Researcher: The target is the RNA chaperone Hfq from Bacillus: MGRNVMELQTKILDEIMNSKKEIELILVNGFRMKGTIEGHDKFSIVFKSNGNQQMIFKHAISTIVR

The starting antibody Fv is: VH: QVQLQESGAGLVKPSETLSLTCGVAGGLISGYFWSWIRQPPGKGLEWIGEIFGSDNIFYNPSLKSRVTISVDTSKSQFSLKLSSVTAADTAVYYCARGGGEGISGSAFDYWGQGTLVTVSS VL: DIQMTQSPSILSASVGDRVTITCRASQSIDDFLAWYQQKPGKAPTLVIYDASKLASGVPSRFSGTESGTEFTLTISSLQPDDFATYYCQQGKSVPFTFGQGTKLEIK

Predicted starting complex, target first:
């Protein structure tokens, strides 16, 4: 069950990253960001917004809107 | 076209709970953000809260202790409960959709017609 | 909370005029800014989203621009249907907040 959740998450993140489309990221504190996913690992994503890359821990993410 | 329609009691006594339902026709509940927004007569707009899915919920901090928003996908409805009402809660209440095609989740592209709720003894 | 300050509160204009309504955010909201039109007794309708993008079905005489934390709604040639109250709204951070409104009246 936990392995299946990680595989689905990875697949979705790979699809978003490969699409190169700008997405909307909603953080658990209610902040919204627009940008692209440039990379991800088990605990985090690399998110590019306004020309700047930053690492965002997955537990800080509420919703990804494709 | 998507159509939203508010329903519920138009008169609520002070200290009781305001309860409204928004019916969604011509479109899906899933995949969109659903908000409640209110407007006191002759005044501006106040966002109450939003729900995405069954458990991604944000409330206006000014109302958080008194507000509950929920969704029933089987009935294509979402609802608002606002407890312990006073005259200050008298307003036209709107339900609204966010996140339409190509639109940010926090921009509202469809609104219900609005329903006036009066808090009076 | 992010405060949205709209000006002017009331704008009198004639058909054919170019009108501009401004809205200032108390802090950065990127392009998470929407404009709504509201006529008496009706719900608001979306005019502009993402600061500058025209909502579906909105005439091309409407446009939005941003500079830092200042946002403008412009109607290039005012039509009779455009007399209404206009609200800006930030969608960057909860609680989402609206400007106080601008009533656009016939002169």
């Amino acid at each position: 069950m936990g392995r299946n959740v990680m595989e689905l998450q990875t697949k979705i993140l790979d699809e978003i990253m490969n699409s190169k489309k700008e997405i909307e990221l909603i953080l658990v504190n209610g902040f919204r960001m627009k940008g692209t996913i440039e990379g991800h690992d088990k605990f985090s994503i690399v998110f590019k917004s306004n020309g700047n890359q930053q690492m965002i821990f997955k537990h800080a993410i509420s919703t990804i809107v494709r | 076209q998507v159509q939203l329609q508010e329903s519920g009691a138009g008169l609520v006594k002070p200290s009781e709970t305001l309860s409204l339902t928004c019916g969604v026709a011509g479109g899906l509940i899933s995949g969109y953000f659903w908000s409640w927004i209110r407007q006191p007569p002759g005044k501006g707009l106040e966002w109450i809260g939003e729900i995405f899915g069954s458990d991604n919920i944000f409330y206006n901090p000014s109302l958080k202790s008194r507000v509950t928003i929920s969704v029933d996908t089987s009935k294509s409805q979402f609802s608002l409960k606002l407890s312990s009402v006073t005259a200050a809660d008298t307003a036209v209440y709107y339900c609204a959709r966010g996140g339409g095609e190509g639109i940010s989740g926090s921009a509202f592209d469809y609104w219900g017609q609005g329903t006036l709720v009066t808090v009076s003894s | 909370d992010i405060q949205m300050t709209q000006s002017p509160s009331i704008l009198s204009a004639s058909v054919g005029d170019r009108v501009t309504i401004t809205c200032r955010a108390s802090q950065s909201i990127d392009d998470f800014l929407a404009w709504y039109q509201q006529k008496p007794g009706k719900a608001p309708t979306l005019v502009i989203y993402d600061a500058s993008k025209l909502a579906s079905g909105v005439p091309s005489r409407f446009s939005g621009t941003e500079s830092g934390t200042e946002f403008t709604l412009t109607i290039s040639s005012l039509q009779p249907d455009d007399f209404a109250t206009y609200y800006c709204q930030q969608g960057k951070s909860v609680p989402f907040t609206f400007g106080q409104g601008t009533k656009l009246e016939i002169k």

Modeller: Every structure here is predicted, and every verdict on binding is computed from those modelled interfaces rather than measured.

Researcher: Numbering each chain sequentially, the first edit is V to R at VL position 94. The valine only grazes target N29, G30 and R32. What happens?

Modeller: Predicted affinity falls, so the start remains the incumbent. The variant has no reliable pose to read contacts from, but a long, positive side chain may be unwelcome so near target R32.

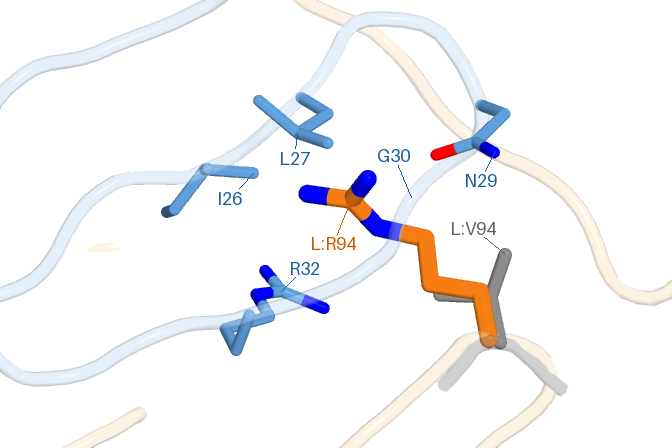
V to R at VL position 94, overlaid on the earlier pose near target N29, G30 and R32, with the old side chain gray, the new one orange and target residues blue. These views use one predicted model apiece and draw its polar contacts as dashes; the discussion ignores those that don't recur across predictions.

Researcher: What about D to S at VL position 31 with K to Q at VL position 92? The aspartate forms a salt bridge with target K34, and the lysine hydrogen-bonds to the backbone of target R32.

Modeller: Predicted affinity rises, and both edits enter the incumbent. VL S31 has no stable partner, while VL Q92 keeps the backbone bonds and adds packing against target F31. VH F58 also reaches target N29. A neutral glutamine may suit this positively charged stretch better than lysine, though neither edit can be credited separately.

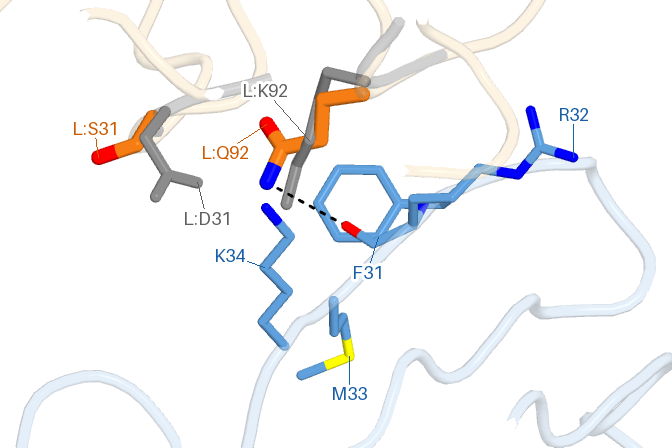
D to S at VL position 31 and K to Q at VL position 92, with target F31, R32 and K34.

Researcher: Next is G to S at VH position 105, where the glycine's backbone hydrogen-bonds to target E24.

Modeller: This is predicted to be helpful and is carried forward. Serine keeps that bond and adds hydrogen bonds to target E24 and R32, so its small hydroxyl probably fits well between the two charges. Elsewhere, VH N56 gains bonds to target S62 and T63, and VH S106 settles against target R32, while VH F33 loses target V65 and VH S104 loses target E24.

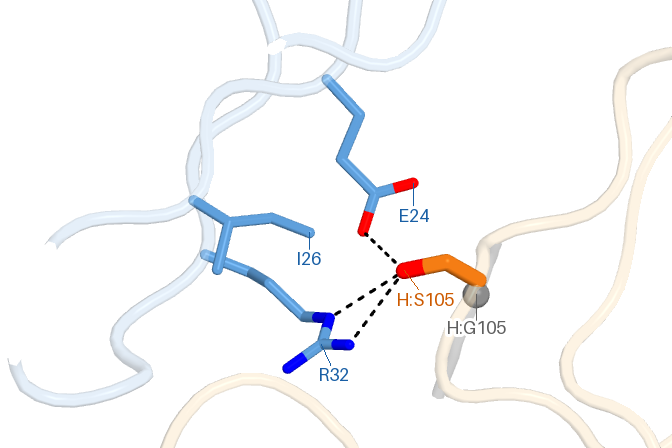
G to S at VH position 105, with target E24, I26 and R32.

Researcher: And S to R at VH position 105, replacing the serine that bonds to target E24 and R32?

Modeller: Predicted affinity falls, and serine stays. Arginine retains the backbone bond and lies against target E24 and V65, but forms no salt bridge. The hydroxyl's bonds disappear, as does the contact of VH S106 with target R32. Fit seems to matter more here than opposite charge.

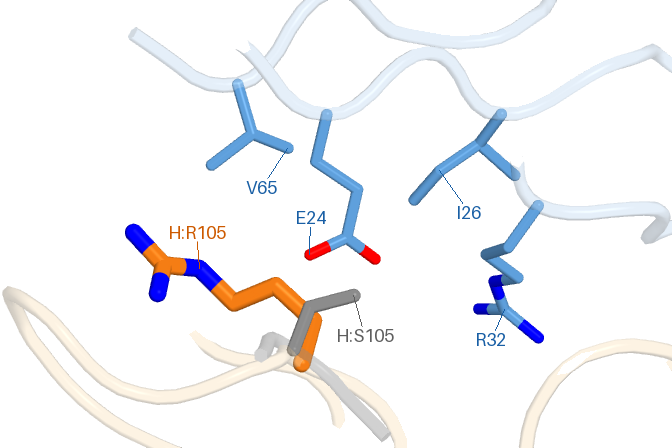
S to R at VH position 105, with target E24, R32 and V65.

Researcher: VH F58 rests on target V28, N29 and G30. How does F to D at position 58 fare?

Modeller: It is predicted to be harmful and is dropped. Aspartate only brushes target N29 and G30, and VH S106 leaves target R32. A short, charged group is probably a poor substitute for a ring covering this uncharged turn.

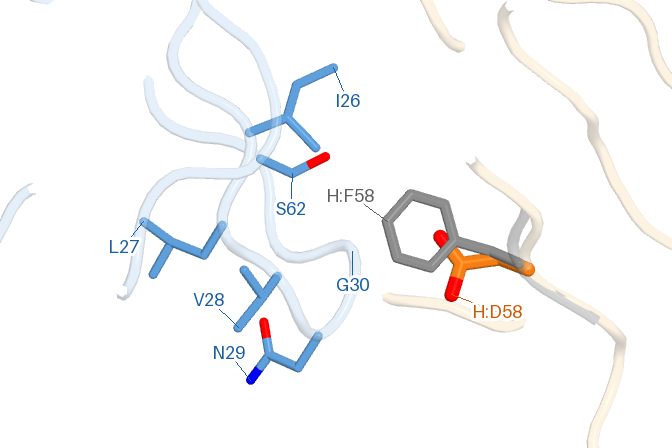
F to D at VH position 58, with target I26, V28, N29 and G30.

Researcher: Take D to A at VL position 30 with Q to R at VL position 92. The aspartate hydrogen-bonds to target N50; the glutamine contacts target F31 and the R32 backbone.

Modeller: The incumbent holds, because predicted affinity falls. VL R92 makes the same contacts as glutamine, whereas VL A30 hardly reaches target N50. The cost could come from the lost hydrogen bond, the return of positive charge near target R32, or both.

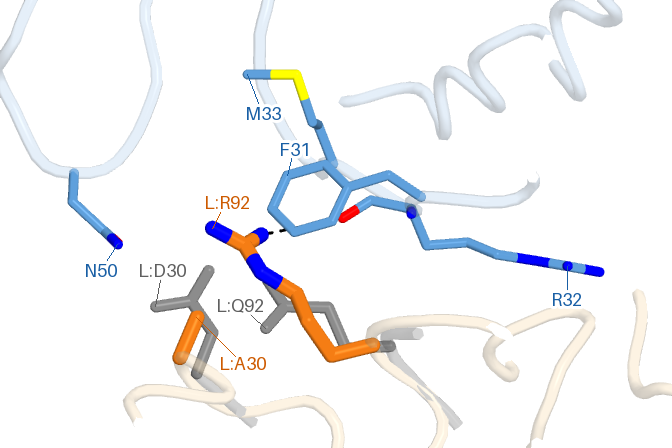
D to A at VL position 30 and Q to R at VL position 92, with target F31, R32 and N50.

Researcher: What if that glutamine changes instead by Q to F at VL position 92, alongside F to D at VL position 96, whose ring lies against target R32?

Modeller: Predicted affinity falls sharply, and neither edit is kept. VL F92 retains target F31 and the backbone-to-backbone bond, but loses the side-chain bond. VL D96 scarcely meets target R32 despite its opposite charge. Amid other rearrangements, VH N56 loses its bonds to target S62 and T63. A looser hold on target R32 is a plausible cause, and either edit could contribute.

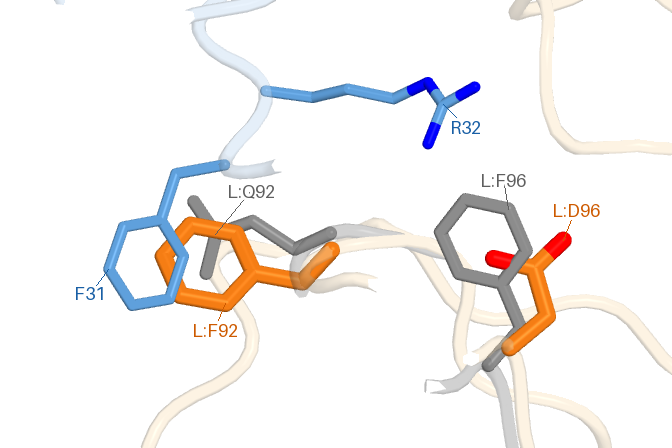
Q to F at VL position 92 and F to D at VL position 96, with target F31 and R32.

Researcher: Now N to W at VH position 56 with F to Y at VL position 32. The asparagine bonds to target S62 and T63, and the phenylalanine lies across target R32, M33 and K34.

Modeller: Together they are predicted to be harmful, so the incumbent stands. Tryptophan covers target I26, V28, G30 and S62. Tyrosine keeps the ring's contacts and adds hydrogen bonds to target E24 and the M33 backbone. These richer contacts do not explain the result, though losing the asparagine's bonds may matter.

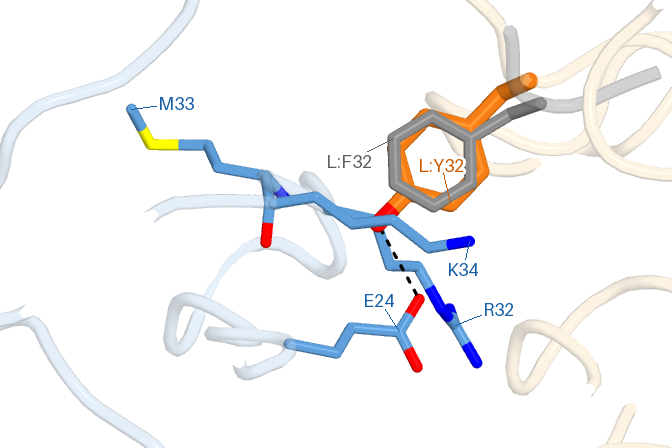
F to Y at VL position 32, with target E24, R32, M33 and K34.

Researcher: Another variant pairs S to G at VH position 105 with F to M at VL position 32. The serine bonds to target E24 and R32, and the ring spans target R32 to K34.

Modeller: Predicted affinity falls steeply, no dependable pose emerges, and the pair is discarded. An earlier incumbent had this glycine and still held a pose, which suggests that flexible methionine adds damage by replacing a flat, rigid ring.

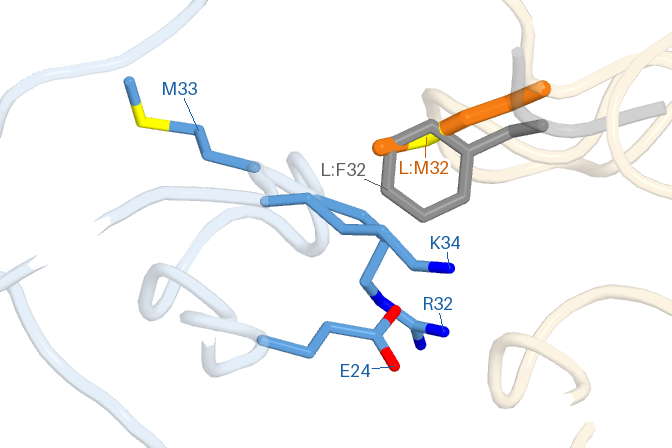
F to M at VL position 32, with target E24, R32, M33 and K34.

Researcher: VH F52 sits against target T63. What does F to Y at position 52 do?

Modeller: It is predicted to be harmless, with no clear gain, so phenylalanine stays. Tyrosine meets target T63 in the same way, and its hydroxyl apparently finds no partner. VH F33 picks up target V65 while VH S106 lets go of target R32.

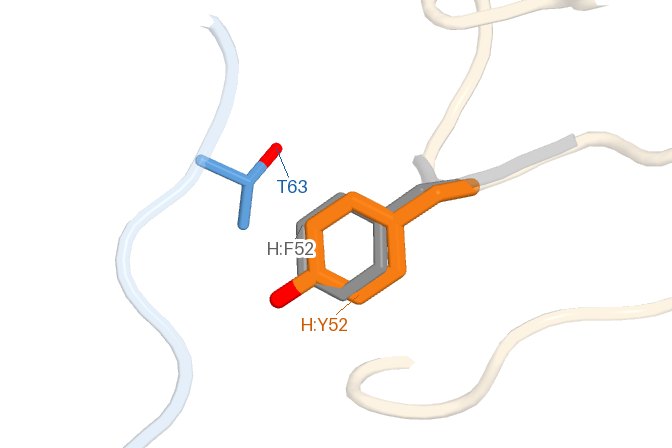
F to Y at VH position 52, with target T63.

Researcher: What about F to V at VL position 32 alone, in place of the ring on target R32, M33 and K34?

Modeller: That is predicted to be very harmful and is not kept. Valine makes no lasting contact, VL Q92 loses its side-chain bond to the target R32 backbone, and positive VL K53 ends up near target K34. Being hydrophobic seems insufficient here; the side chain probably needs the ring's reach and breadth.

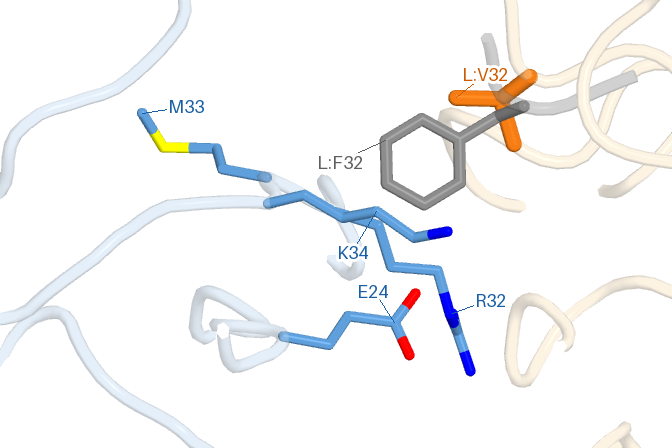
F to V at VL position 32, with target E24, R32, M33 and K34.

Researcher: Consider N to S at VH position 56 with D to L at VL position 30. The asparagine hydrogen-bonds to target S62 and T63, the aspartate to target N50.

Modeller: Predicted affinity falls, leaving the incumbent in place. Both new residues merely skim those partners. VH F33 gains target V65, and VH F58 loses target N29. Serine is probably too short to preserve the bonds, and leucine's side chain cannot form any, but their shares of the loss are unknown.

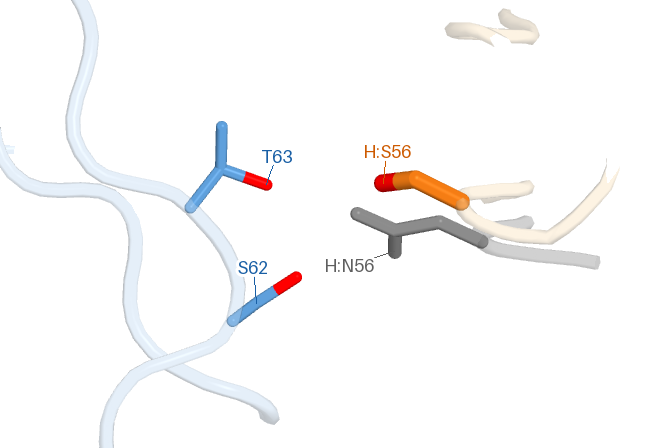
N to S at VH position 56, with target S62 and T63.

Researcher: And S to Y at VL position 93 with V to I at VL position 94? The serine lightly touches target F31, and the valine rests on target G30.

Modeller: Predicted affinity is about level, and the incumbent is unchanged. Tyrosine now packs against target F31, while isoleucine stays on target G30. This part of the loop appears to tolerate extra uncharged bulk.

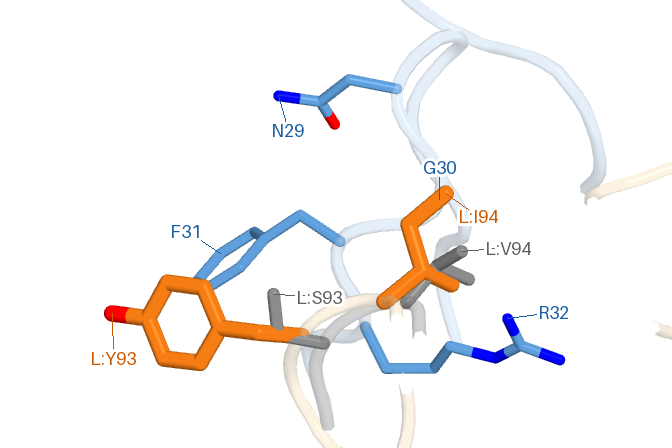
S to Y at VL position 93 and V to I at VL position 94, with target G30 and F31.

Researcher: Then comes F to H at VH position 33 with S to L at VL position 93. The phenylalanine contacts target I26 and T63, and the serine grazes target F31.

Modeller: The pair is predicted to be strongly harmful and is set aside. The binder shifts: VH H33 lies on target F31 and R32 and bonds to the latter's backbone, while VL L93 just brushes target I26, R32 and V65. Polar histidine may fail to anchor the hydrophobic patch, although the edits are not separated.

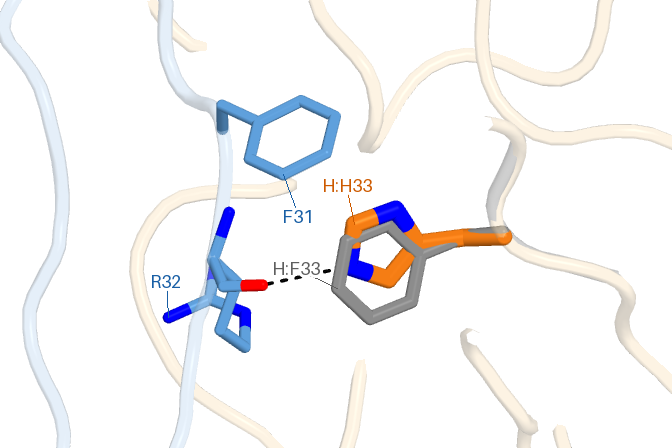
F to H at VH position 33, with target F31 and R32 and the earlier binder overlaid on the variant's pose.

Researcher: How about S to D at VH position 105 with G to Q at VL position 91? The serine bonds to target E24 and R32; the glycine hardly touches that arginine.

Modeller: Predicted affinity falls a long way, so both are dropped. VH D105 loses the hydrogen bonds and puts its negative charge beside target E24, making repulsion a likely contributor. VL Q91 still only grazes target R32, and its own effect is unknown. VH S106 loses target R32 as VH F33 gains target V65.

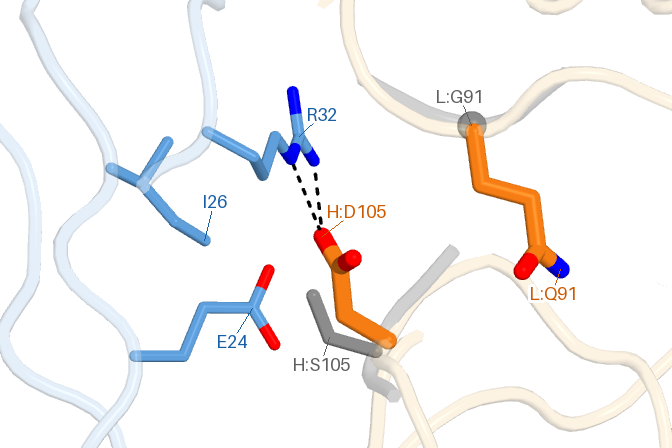
S to D at VH position 105 and G to Q at VL position 91, with target E24, I26 and R32.

Researcher: What of S to D at VL position 31 with S to L at VL position 93? The first serine has no regular partner, and the second skims target F31.

Modeller: Predicted affinity rises, making this the incumbent. VL D31 forms the salt bridge with target K34 again, and VL L93 lies against target F31. VL V94 gains a backbone bond with target G30, though VH F58 loses target N29. Charge pairing and hydrophobic packing may both help, and the earlier gain with VL S31 may have come despite that edit.

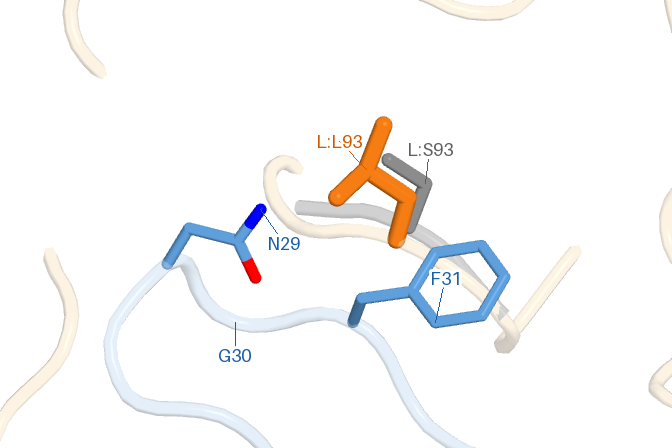
S to L at VL position 93, with target N29, G30 and F31.

Researcher: And F to V at VH position 33 with F to L at VL position 32? The VH ring now covers target I26 and V65, and the VL ring target R32, M33 and K34.

Modeller: Predicted affinity falls heavily, and the incumbent stays. The variant cannot be placed with confidence, so contacts offer no explanation. Smaller aliphatic side chains presumably cover less surface than the rings.

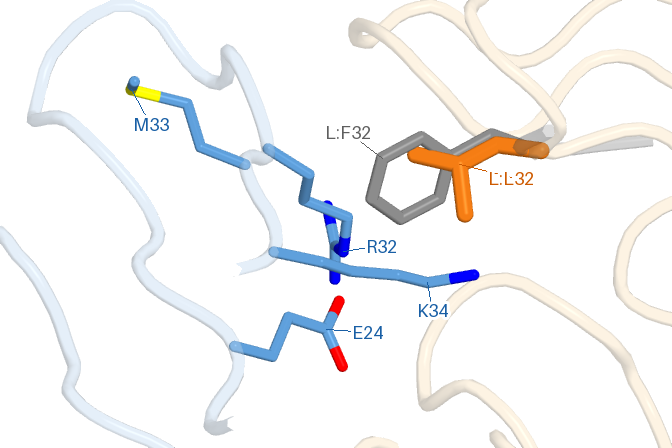
F to L at VL position 32, overlaid on the earlier pose with target E24, R32, M33 and K34.

Researcher: Which design comes out best overall?

Modeller: The one that differs from the start by G to S at VH position 105, K to Q at VL position 92 and S to L at VL position 93. Its predicted affinity is far above the start's, and its interface is modelled with moderate confidence. Its sequence is: VH: QVQLQESGAGLVKPSETLSLTCGVAGGLISGYFWSWIRQPPGKGLEWIGEIFGSDNIFYNPSLKSRVTISVDTSKSQFSLKLSSVTAADTAVYYCARGGGEGISSSAFDYWGQGTLVTVSS VL: DIQMTQSPSILSASVGDRVTITCRASQSIDDFLAWYQQKPGKAPTLVIYDASKLASGVPSRFSGTESGTEFTLTISSLQPDDFATYYCQQGQLVPFTFGQGTKLEIK

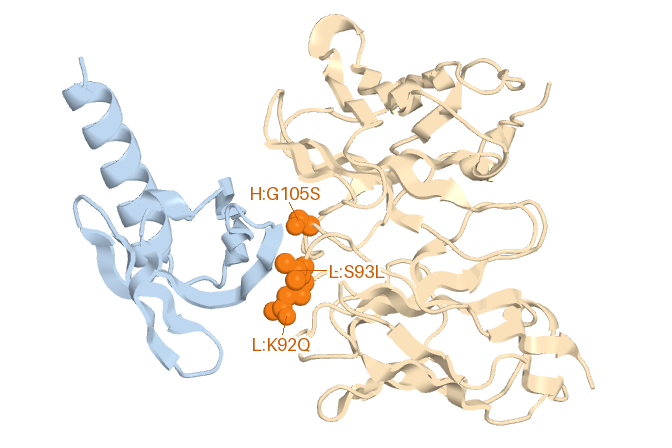
The whole final complex, with the target pale blue, the binder pale orange and side chains that differ from the start as orange spheres.

Researcher: So what does this target want from a binder?

Modeller: The predictions favor surrounding target R32 with a salt bridge from VH E50, phenylalanines at VL 32 and 96, and a small hydroxyl at VH 105 that also bonds to target E24. They favor aromatic rings at VH 33, 52 and 58 over target I26, V28, G30, T63 and V65. Single edits give the clearest support to VH S105, VH F58 and VL F32.

Paired edits suggest glutamine at VL 92 for the target R32 backbone, leucine at VL 93 for target F31, and hydrogen bonds from VH N56 and VL D30 to target T63 and N50. The best design also meets target K34 with two acids, VL D31 and D50.

The predictions disfavor shrinking the rings, putting arginine at VL 94, and placing a bulky or acidic residue at VH 105. Extra contacts alone do not guarantee higher predicted affinity.